Nanobody design against a Streptomyces matrixin family metalloprotease

The site on this Streptomyces matrixin family metalloprotease posed a mixed chemical problem. Aromatic side chains lay among acidic and small polar ones, spread over helices, strands and loops, so a nanobody had to cover greasy surface without stranding polar groups. None of these binders was made or assayed, and all structures and outcomes are computed predictions.

Target sequence: MPHVAVNLIYVGWENFTTDDLAVVDAACWATRQVYWQIGFDMFGFDAYSIGVTDAQGYSYIDSDSEAQWLTSEWTIPGNAVDVFLVKSYVGPTAGLSPVKGTCNKYETWPSMTGAVVELVGPATNGVMPHEIGHYLGLDHDGDPANLMYRSVDAGGFTSVPLLTFGQSLTIAQHCFTTLP

Starting nanobody: QVQLVESGGGSVQAGGSLRLSCAASGNTSSIVYMGWFRQAPGKEREGVAALKTRDGSTYYADSVKGRFTVSLDNAKNTVYLQMNSLKPEDTALYYCAAEALEPSGVKYMKKIKDYWGQGTQVTVSA

Predicted starting complex, target first:
Amino acid sequence: MPHVAVNLIYVGWENFTTDDLAVVDAACWATRQVYWQIGFDMFGFDAYSIGVTDAQGYSYIDSDSEAQWLTSEWTIPGNAVDVFLVKSYVGPTAGLSPVKGTCNKYETWPSMTGAVVELVGPATNGVMPHEIGHYLGLDHDGDPANLMYRSVDAGGFTSVPLLTFGQSLTIAQHCFTTLP
Amino acid sequence: QVQLVESGGGSVQAGGSLRLSCAASGNTSSIVYMGWFRQAPGKEREGVAALKTRDGSTYYADSVKGRFTVSLDNAKNTVYLQMNSLKPEDTALYYCAAEALEPSGVKYMKKIKDYWGQGTQVTVSA
Repeated sequence: MPHVAVNLIYVGWENFTTDDLAVVDAACWATRQVYWQIGFDMFGFDAYSIGVTDAQGYSYIDSDSEAQWLTSEWTIPGNAVDVFLVKSYVGPTAGLSPVKGTCNKYETWPSMTGAVVELVGPATNGVMPHEIGHYLGLDHDGDPANLMYRSVDAGGFTSVPLLTFGQSLTIAQHCFTTLP
Repeated sequence: QVQLVESGGGSVQAGGSLRLSCAASGNTSSIVYMGWFRQAPGKEREGVAALKTRDGSTYYADSVKGRFTVSLDNAKNTVYLQMNSLKPEDTALYYCAAEALEPSGVKYMKKIKDYWGQGTQVTVSA
């Protein structure tokens, strides 16, 4: 089974509550369910933290430029998607990720070398896998039932969202995807 | 490295009380969360209560609010679960768990690592 490793980075660890940790656990499970339906194993989800002092206010993203700086300032070595968990993201968007994210996570600003995900309660179950999908090369999709539908950033799904065979081919080509 | 050892389990009649203890040893200064989980036969493990070691803030599952109290003795590196008004449905194997911040090898980052005790049995008879 093809697989992709994921790292979790809590930006400003002291700001996260036990409720927030439960939200992240649910989102990780939801991410695994979404990609499992097309035969991809999303795994690892090793957790890392940046303390509030070192995070310099990046727990609260006030612009897309801040999200870009965040991902370029901190990098975990290895072929895994770095998912930066933040307490808030300005506006209606609940995350940001490059479409077809770089294989070189040491690229400097303005390159975005990870995905940024706001914790938005149960809706995080859609946001996390959506932003990972962008990093792995997926554009938005026009089908409201598809994981990559544009409104996932503003809400959530009531059931496990769909991914197509064509989307699976795109993900399989990304450099962080390990084929059997 | 953190080691967790539970104690205080046992049998009690419905309406009774028990106090569970979890002694932490090793690199205890790295611990940022401690809590209790339980698993009844044929059921999935569920979170019961937790606390943040930095400020003492607590969290409780809805099924135990008002009956259970989690607390920490920093001098002994021991977390307690006071269980009052016990019901037969509280019967389970109770696990102590901790999350610790450990060196990651990445500048300004710590790895979050989970530690588990071996569990202590609580049995509540009707």

Residues are numbered sequentially along each chain, without an antibody numbering scheme. In the starting model, the binder's CDR3 ran along the target strand from Ala47 to Ile50, while CDR1 and CDR2 faced the stretch from Trp13 to Leu21. In each round a script made swaps in the incumbent, the best design so far.

Round 1 made Leu101Ile + Lys111Ser in CDR3, where the leucine had rested on target Trp13 and the lysine on target Tyr48. Once these swaps were made, the predicted interaction was undermined. The variant could not be placed reliably, so its contacts were unknown. Earlier branching at 101 or a shorter chain at 111 could each have reduced cover of an aromatic ring.

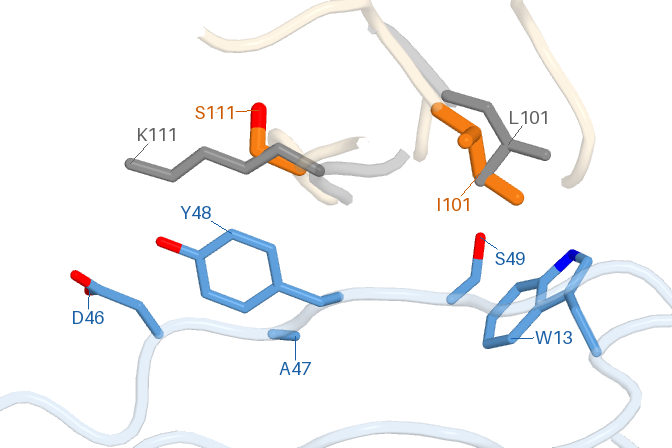
Lys111Ser + Leu101Ile laid onto the earlier pose near target Trp13 and Tyr48, with old side chains gray, new ones orange and target residues blue. Each close-up shows one of several predicted models, with close polar atoms joined by dashes; the description keeps to bonds found in a majority of the models.

Round 2 tried Tyr108Leu + Ile112Leu in CDR3. Tyr108 had leaned on target Asp54. Ile112 had nestled among target Tyr10, Trp13, Ala47, Tyr48 and Ser49, pairing its backbone with Ala47. With both leucines, the binder's modelled engagement was impaired, and no dependable pose emerged. Isoleucine's shape and preference for extended backbone may have mattered, though the swaps were not separated.

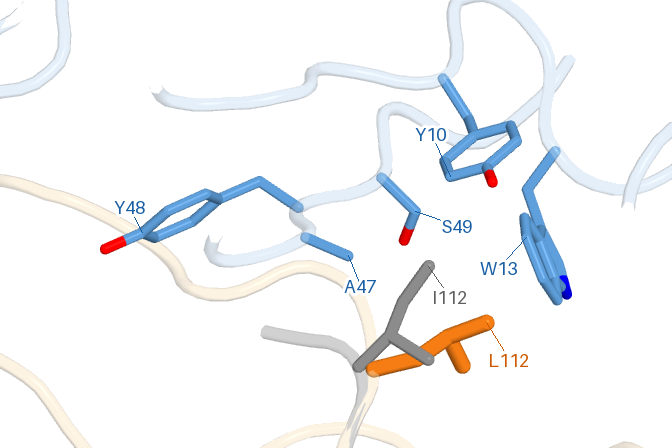
Ile112Leu laid onto the earlier pose among target Tyr10, Trp13 and Ala47 to Ser49.

Round 3 made Lys111Gly alone, removing the side chain that lay against target Tyr48. When it was introduced, predicted binding was greatly weakened, and the binder's position became uncertain. Lysine's methylene groups can cover an aromatic face. Glycine probably lost that cover and loosened the backbone between binder residues 110 and 112, both hydrogen-bonded to the target strand.

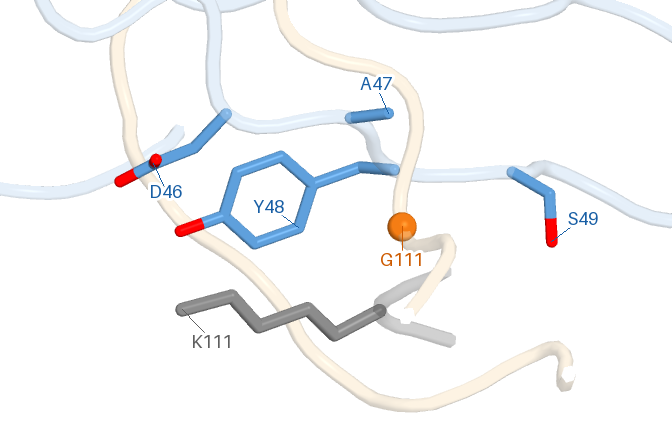
Lys111Gly laid onto the earlier pose beside target Asp46 to Ser49.

Round 4 paired Leu101Gln + Ser104Arg, at CDR3 positions that had touched target Trp13 and Tyr48, respectively. In this variant, predicted recognition was poorer. The model gave no trustworthy arrangement to inspect, but a polar amide may have suited the indole less well, or arginine may have crowded the tyrosine.

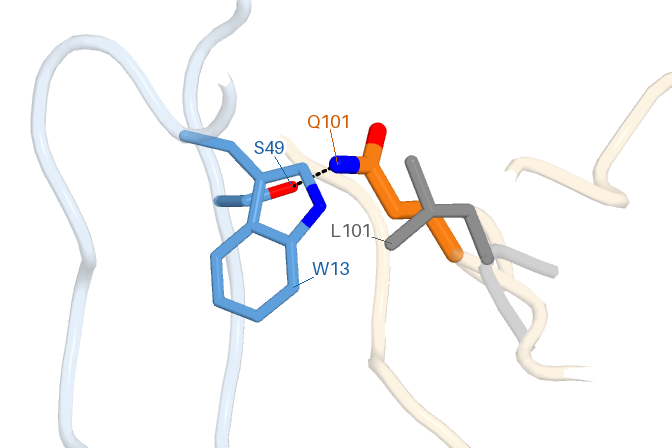
Leu101Gln with target Trp13 and Ser49.

Round 5 made Tyr33His + Tyr108Gly. In CDR1, Tyr33 had contacted target Trp13, Thr18 and Leu21 and hydrogen-bonded to the Phe16 backbone, while Tyr108 had met target Asp54. Owing to these swaps, the modelled complex strengthened, and the variant became the incumbent. His33 kept only the Trp13 contact, Gly108 skimmed the target around Ile50 and Asp54, and binder Met109 newly reached target Tyr48. Shedding bulk may have let CDR3 settle, but neither swap could be credited alone.

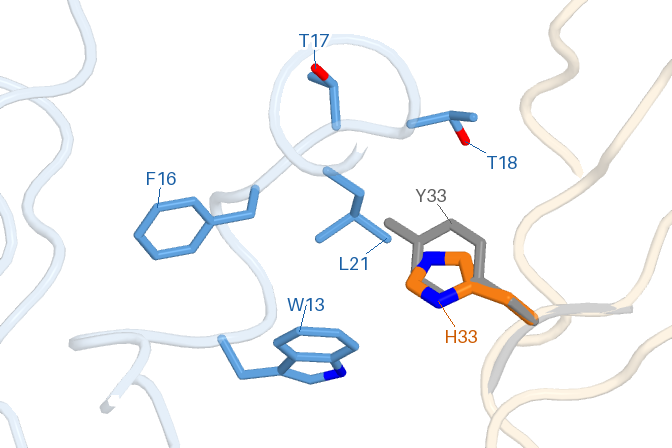
Tyr33His with target Trp13, Phe16, Thr18 and Leu21.

Round 6 tried Leu101Ile + Ile112Thr, changing the leucine on target Trp13 and the isoleucine lodged between that ring and the target strand. Once both were made, the predicted interaction was severely undermined, with no credible pose. Threonine retains isoleucine's branching but is smaller and carries a hydroxyl, plausibly a poor match for aromatic surroundings. Ile101 may also have contributed.

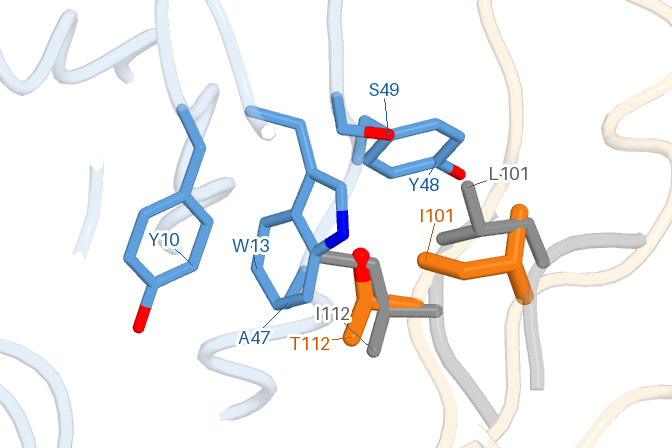
Ile112Thr + Leu101Ile with target Tyr10, Trp13 and Ala47 to Ser49.

Round 7 made Ala50Gln + Lys52Tyr in CDR2. The alanine had grazed target Thr18, and the lysine had hydrogen-bonded to the backbone of target Glu14 and Phe16. With these swaps, the binder's expected engagement was preserved, and the incumbent stayed. Gln50 still only grazed Thr18, and Tyr52 brushed Glu14 without the hydrogen bonds. Those bonds had perhaps been worth little in competition with water.

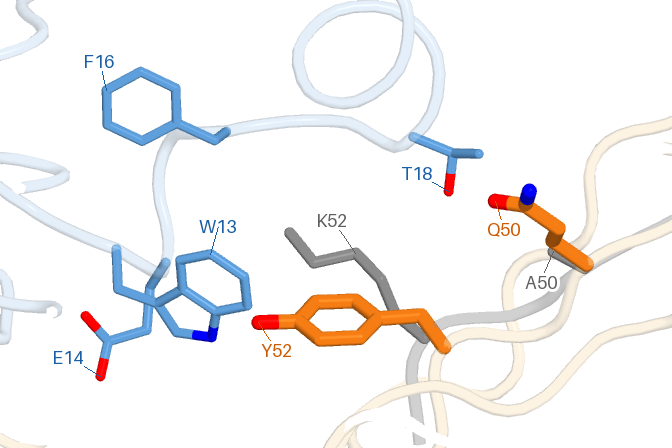
Lys52Tyr + Ala50Gln with target Trp13, Glu14, Phe16 and Thr18.

Round 8 combined Tyr59Leu + Glu99Gly. In CDR2, Tyr59 had rested on target Thr18, and in CDR3, Glu99 had sat just within reach of target Trp13 and Leu21. When the pair was introduced, predicted binding was essentially unchanged, so it was not kept. Leu59 met target Ala22, and Gly99 made no lasting contact. Target Trp13 gained binder Lys52 as a neighbour and lost Leu101, so gains and losses may have cancelled.

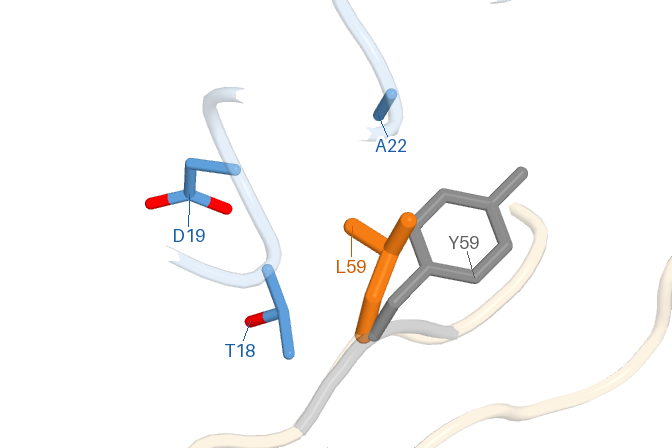
Tyr59Leu near target Thr18, Asp19 and Ala22, with the old binder laid onto the new pose.

Round 9 made Glu99Leu alone, at the same spot on the fringe of target Trp13 and Leu21. In this variant, predicted recognition was better, and it became the incumbent. Leucine touched those residues just as lightly, so the contacts did not explain the gain. A hydrocarbon probably suited that greasy patch better than a carboxylate. Since glycine had brought no net gain in its pairing, leucine's bulk may have counted too.

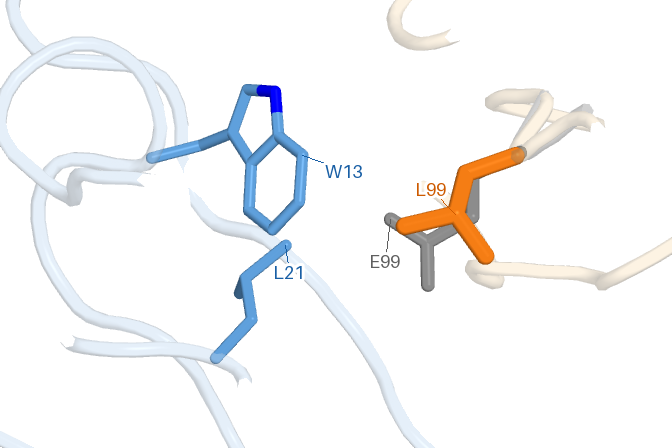
Glu99Leu with target Trp13 and Leu21.

Round 10 tried Leu101Gly + Ile112Thr, replacing two side chains that had both lain against target Trp13, the isoleucine also meeting Tyr10 and the strand. Owing to these swaps, the modelled complex weakened sharply and had no well-defined pose. As in round 6, the likely cause was lost hydrophobic fit around the indole, though each position's share remained unknown.

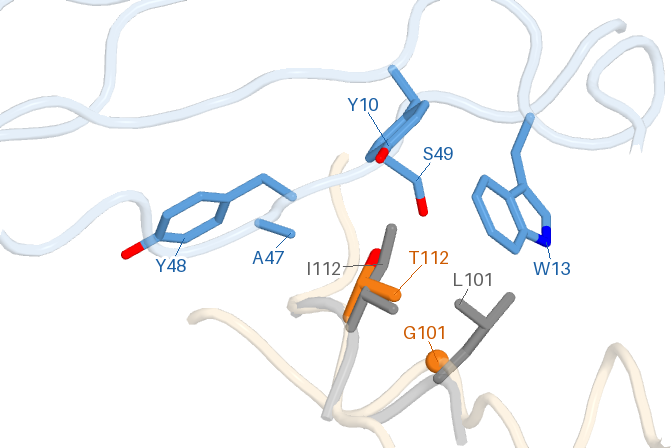
Ile112Thr + Leu101Gly with target Tyr10, Trp13 and Ala47 to Ser49.

Round 11 made Tyr59Asn + Lys110His. The tyrosine had covered target Thr18 and Asp19, and the CDR3 lysine had paired its backbone with target Ser49. Once the swaps were made, the predicted interaction was preserved, and the incumbent stood. Asn59 touched the helix only faintly, while His110 kept the backbone bond, which presumably needed no particular side chain.

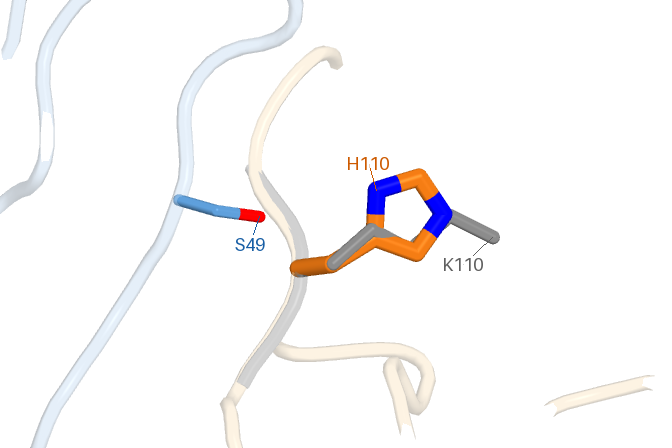
Lys110His with target Ser49.

Round 12 paired Val32Ser + Asp114Arg. In CDR1, the valine had leaned on target Trp13, whereas the CDR3 aspartate had no consistent partner. With these swaps, the binder's expected engagement was enhanced, and both were carried forward. Ser32 hydrogen-bonded to Trp13, and Arg114 formed a salt bridge with target Asp25. Either bond, or simply removing a negative charge near an acidic helix, could have helped.

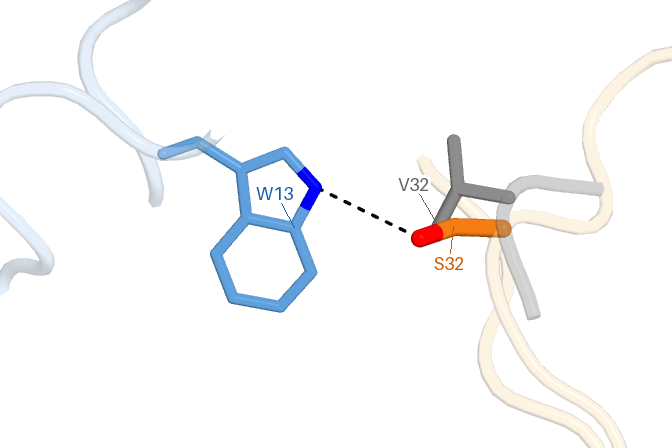
Val32Ser with target Trp13.

Round 13 made Lys110Arg, again at the position whose backbone bonded to target Ser49. When it was introduced, predicted binding was left about the same, and the swap was dropped. The bond persisted, as expected for a main-chain interaction. Binder Lys52, Val106 and Met109 picked up contacts with target Glu14, Pro77 and Ile9, respectively, without evident benefit.

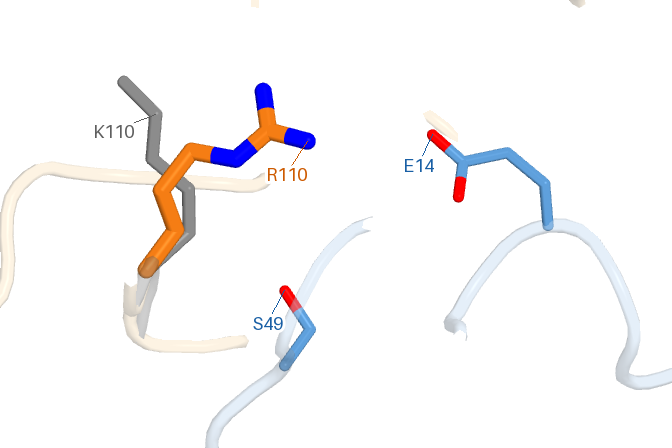
Lys110Arg with target Glu14 and Ser49.

Round 14 tried Ser57Leu + Tyr59Phe in CDR2. The serine had brushed target Thr18, and the tyrosine now spanned target Thr18, Asp19 and Ala22. In this variant, predicted recognition was intact but no better, so the incumbent remained. Leu57 found no regular partner, and Phe59 kept Thr18 and Asp19, suggesting that the tyrosine hydroxyl added little.

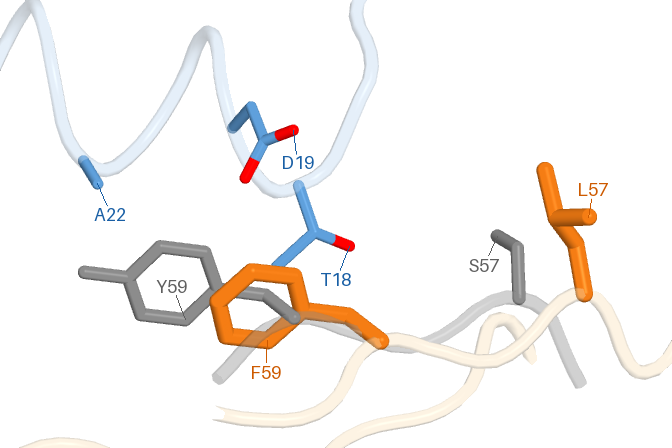
Tyr59Phe + Ser57Leu with target Thr18, Asp19 and Ala22.

Round 15 made Tyr59His alone, over the same target Thr18, Asp19 and Ala22. With this swap, the modelled complex held as before, and tyrosine was retained. Histidine lost Ala22 but stayed against Thr18 and Asp19, hydrogen-bonding to the latter. Together with the leucine, asparagine and phenylalanine variants, this suggested a permissive position.

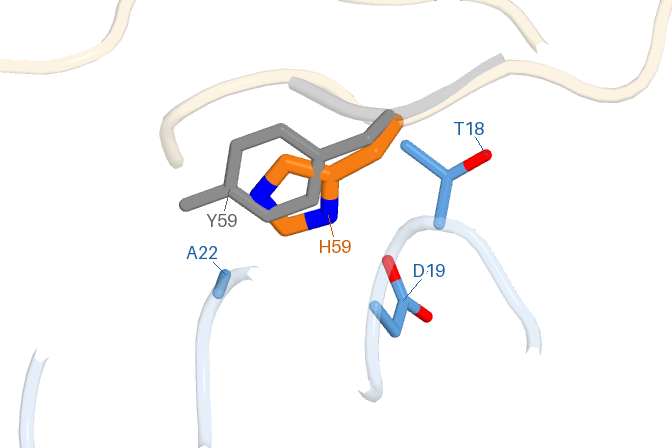
Tyr59His with target Thr18, Asp19 and Ala22.

Round 16 made Arg114Tyr, replacing the salt-bridge partner of target Asp25. Once it was made, the predicted interaction was maintained, and the incumbent kept its arginine. Tyr114 made no persistent contact, while binder Leu99 settled against target Trp13. The bridge therefore seemed dispensable, and the gain in round 12 may have owed more to Ser32 or to losing the aspartate.

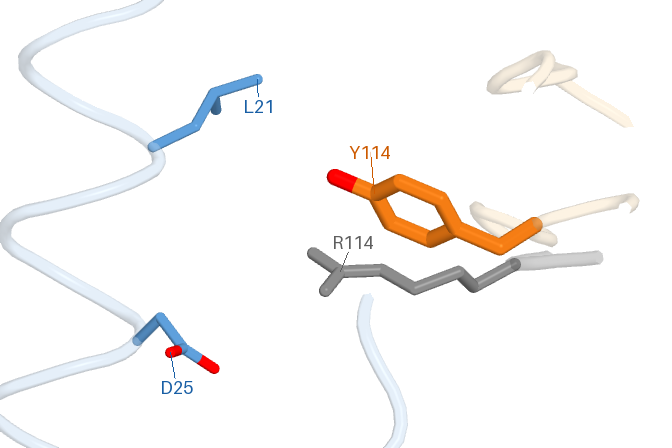
Arg114Tyr with target Leu21 and Asp25.

Round 17 combined Lys52Ser + Val106Arg. The lysine had hydrogen-bonded to the backbone of target Phe16, and the CDR3 valine had made glancing contact with target Thr75 and Pro77. With these swaps, the binder's expected engagement was greatly enhanced, making this the incumbent. Arg106 lay against target Trp74 and hydrogen-bonded to the backbone of Glu73, Trp74 and Thr75. Binder Ser52 and Ser57 used their backbones to bond to target Thr18, which binder His33 also reached, and binder Arg54 bonded to the target Glu14 backbone. The Ser32 bond to target Trp13 and the Ser104 contact with target Tyr48 disappeared. Arginine's guanidinium suits a cluster of carbonyls, and a small residue at 52 probably let CDR2 approach the helix, but their shares were not separated.

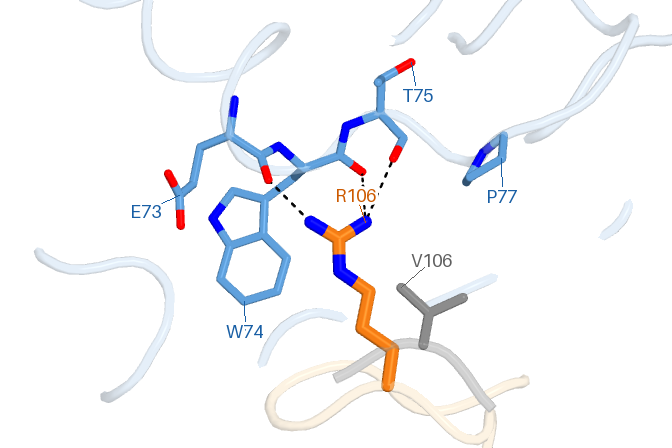
Val106Arg with target Glu73, Trp74, Thr75 and Pro77.

Round 18 made Ser52Phe + Lys110Thr, at positions whose backbones had bonded to target Thr18 and Ser49, respectively. When they were introduced, predicted binding was greatly weakened. Thr110 kept its backbone bond and added another hydrogen bond to Ser49. Phe52 only grazed Thr18, and binder Ser57 lost its backbone-mediated bonds to that residue. The ring probably blocked the close approach that serine had allowed, which would also explain why tyrosine was harmless when it replaced the already long lysine. A cost from Thr110 could not be excluded.

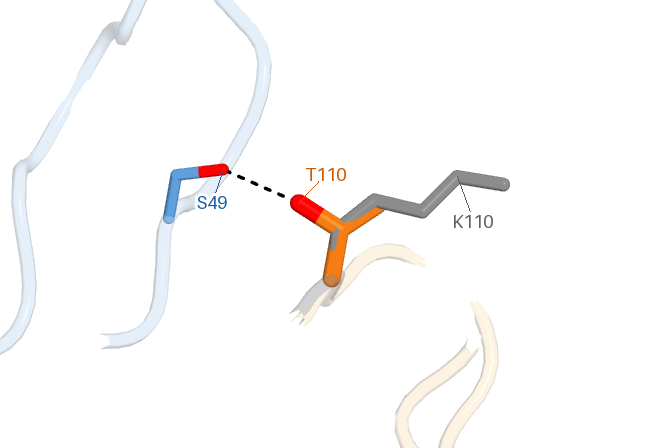
Lys110Thr with target Ser49.

The best design overall was the round 17 variant, carrying Val32Ser + Tyr33His + Lys52Ser + Glu99Leu + Val106Arg + Tyr108Gly + Asp114Arg. It was predicted to bind far better than the start, with a confidently modelled interface.

Final nanobody: QVQLVESGGGSVQAGGSLRLSCAASGNTSSISHMGWFRQAPGKEREGVAALSTRDGSTYYADSVKGRFTVSLDNAKNTVYLQMNSLKPEDTALYYCAALALEPSGRKGMKKIKRYWGQGTQVTVSA

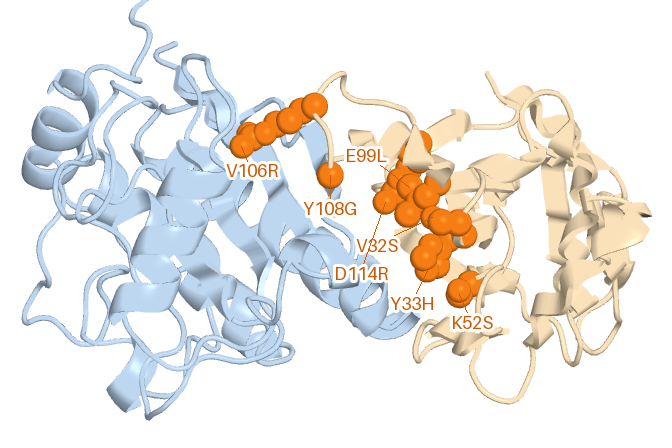
The whole final complex, with the target pale blue, the binder pale orange and side chains that differ from the start as orange spheres.

The predictions favored a binder whose CDR3 paired with the backbone of target Ala47 and Ser49 while covering the nearby aromatics. That meant Ile112 between target Tyr10, Trp13 and the strand, a long side chain such as Lys111 over target Tyr48, and leucines at 99 and 101 near target Trp13, with His33 alongside. Met109, never varied, lay against target Tyr48, Ile50, Trp74 and Ile76. The largest predicted gain came with arginine at 106, facing the backbone of target Glu73 to Thr75, together with a small serine at 52 near target Thr18.

The models tolerated several side chains at binder position 59, histidine or arginine at 110, and either arginine or tyrosine at 114. They argued against glycine at 111 and glutamate at 99. On evidence from paired swaps only, they also argued against replacing Leu101 or Ile112, and against a bulky ring at 52 once CDR2 had closed on target Thr18.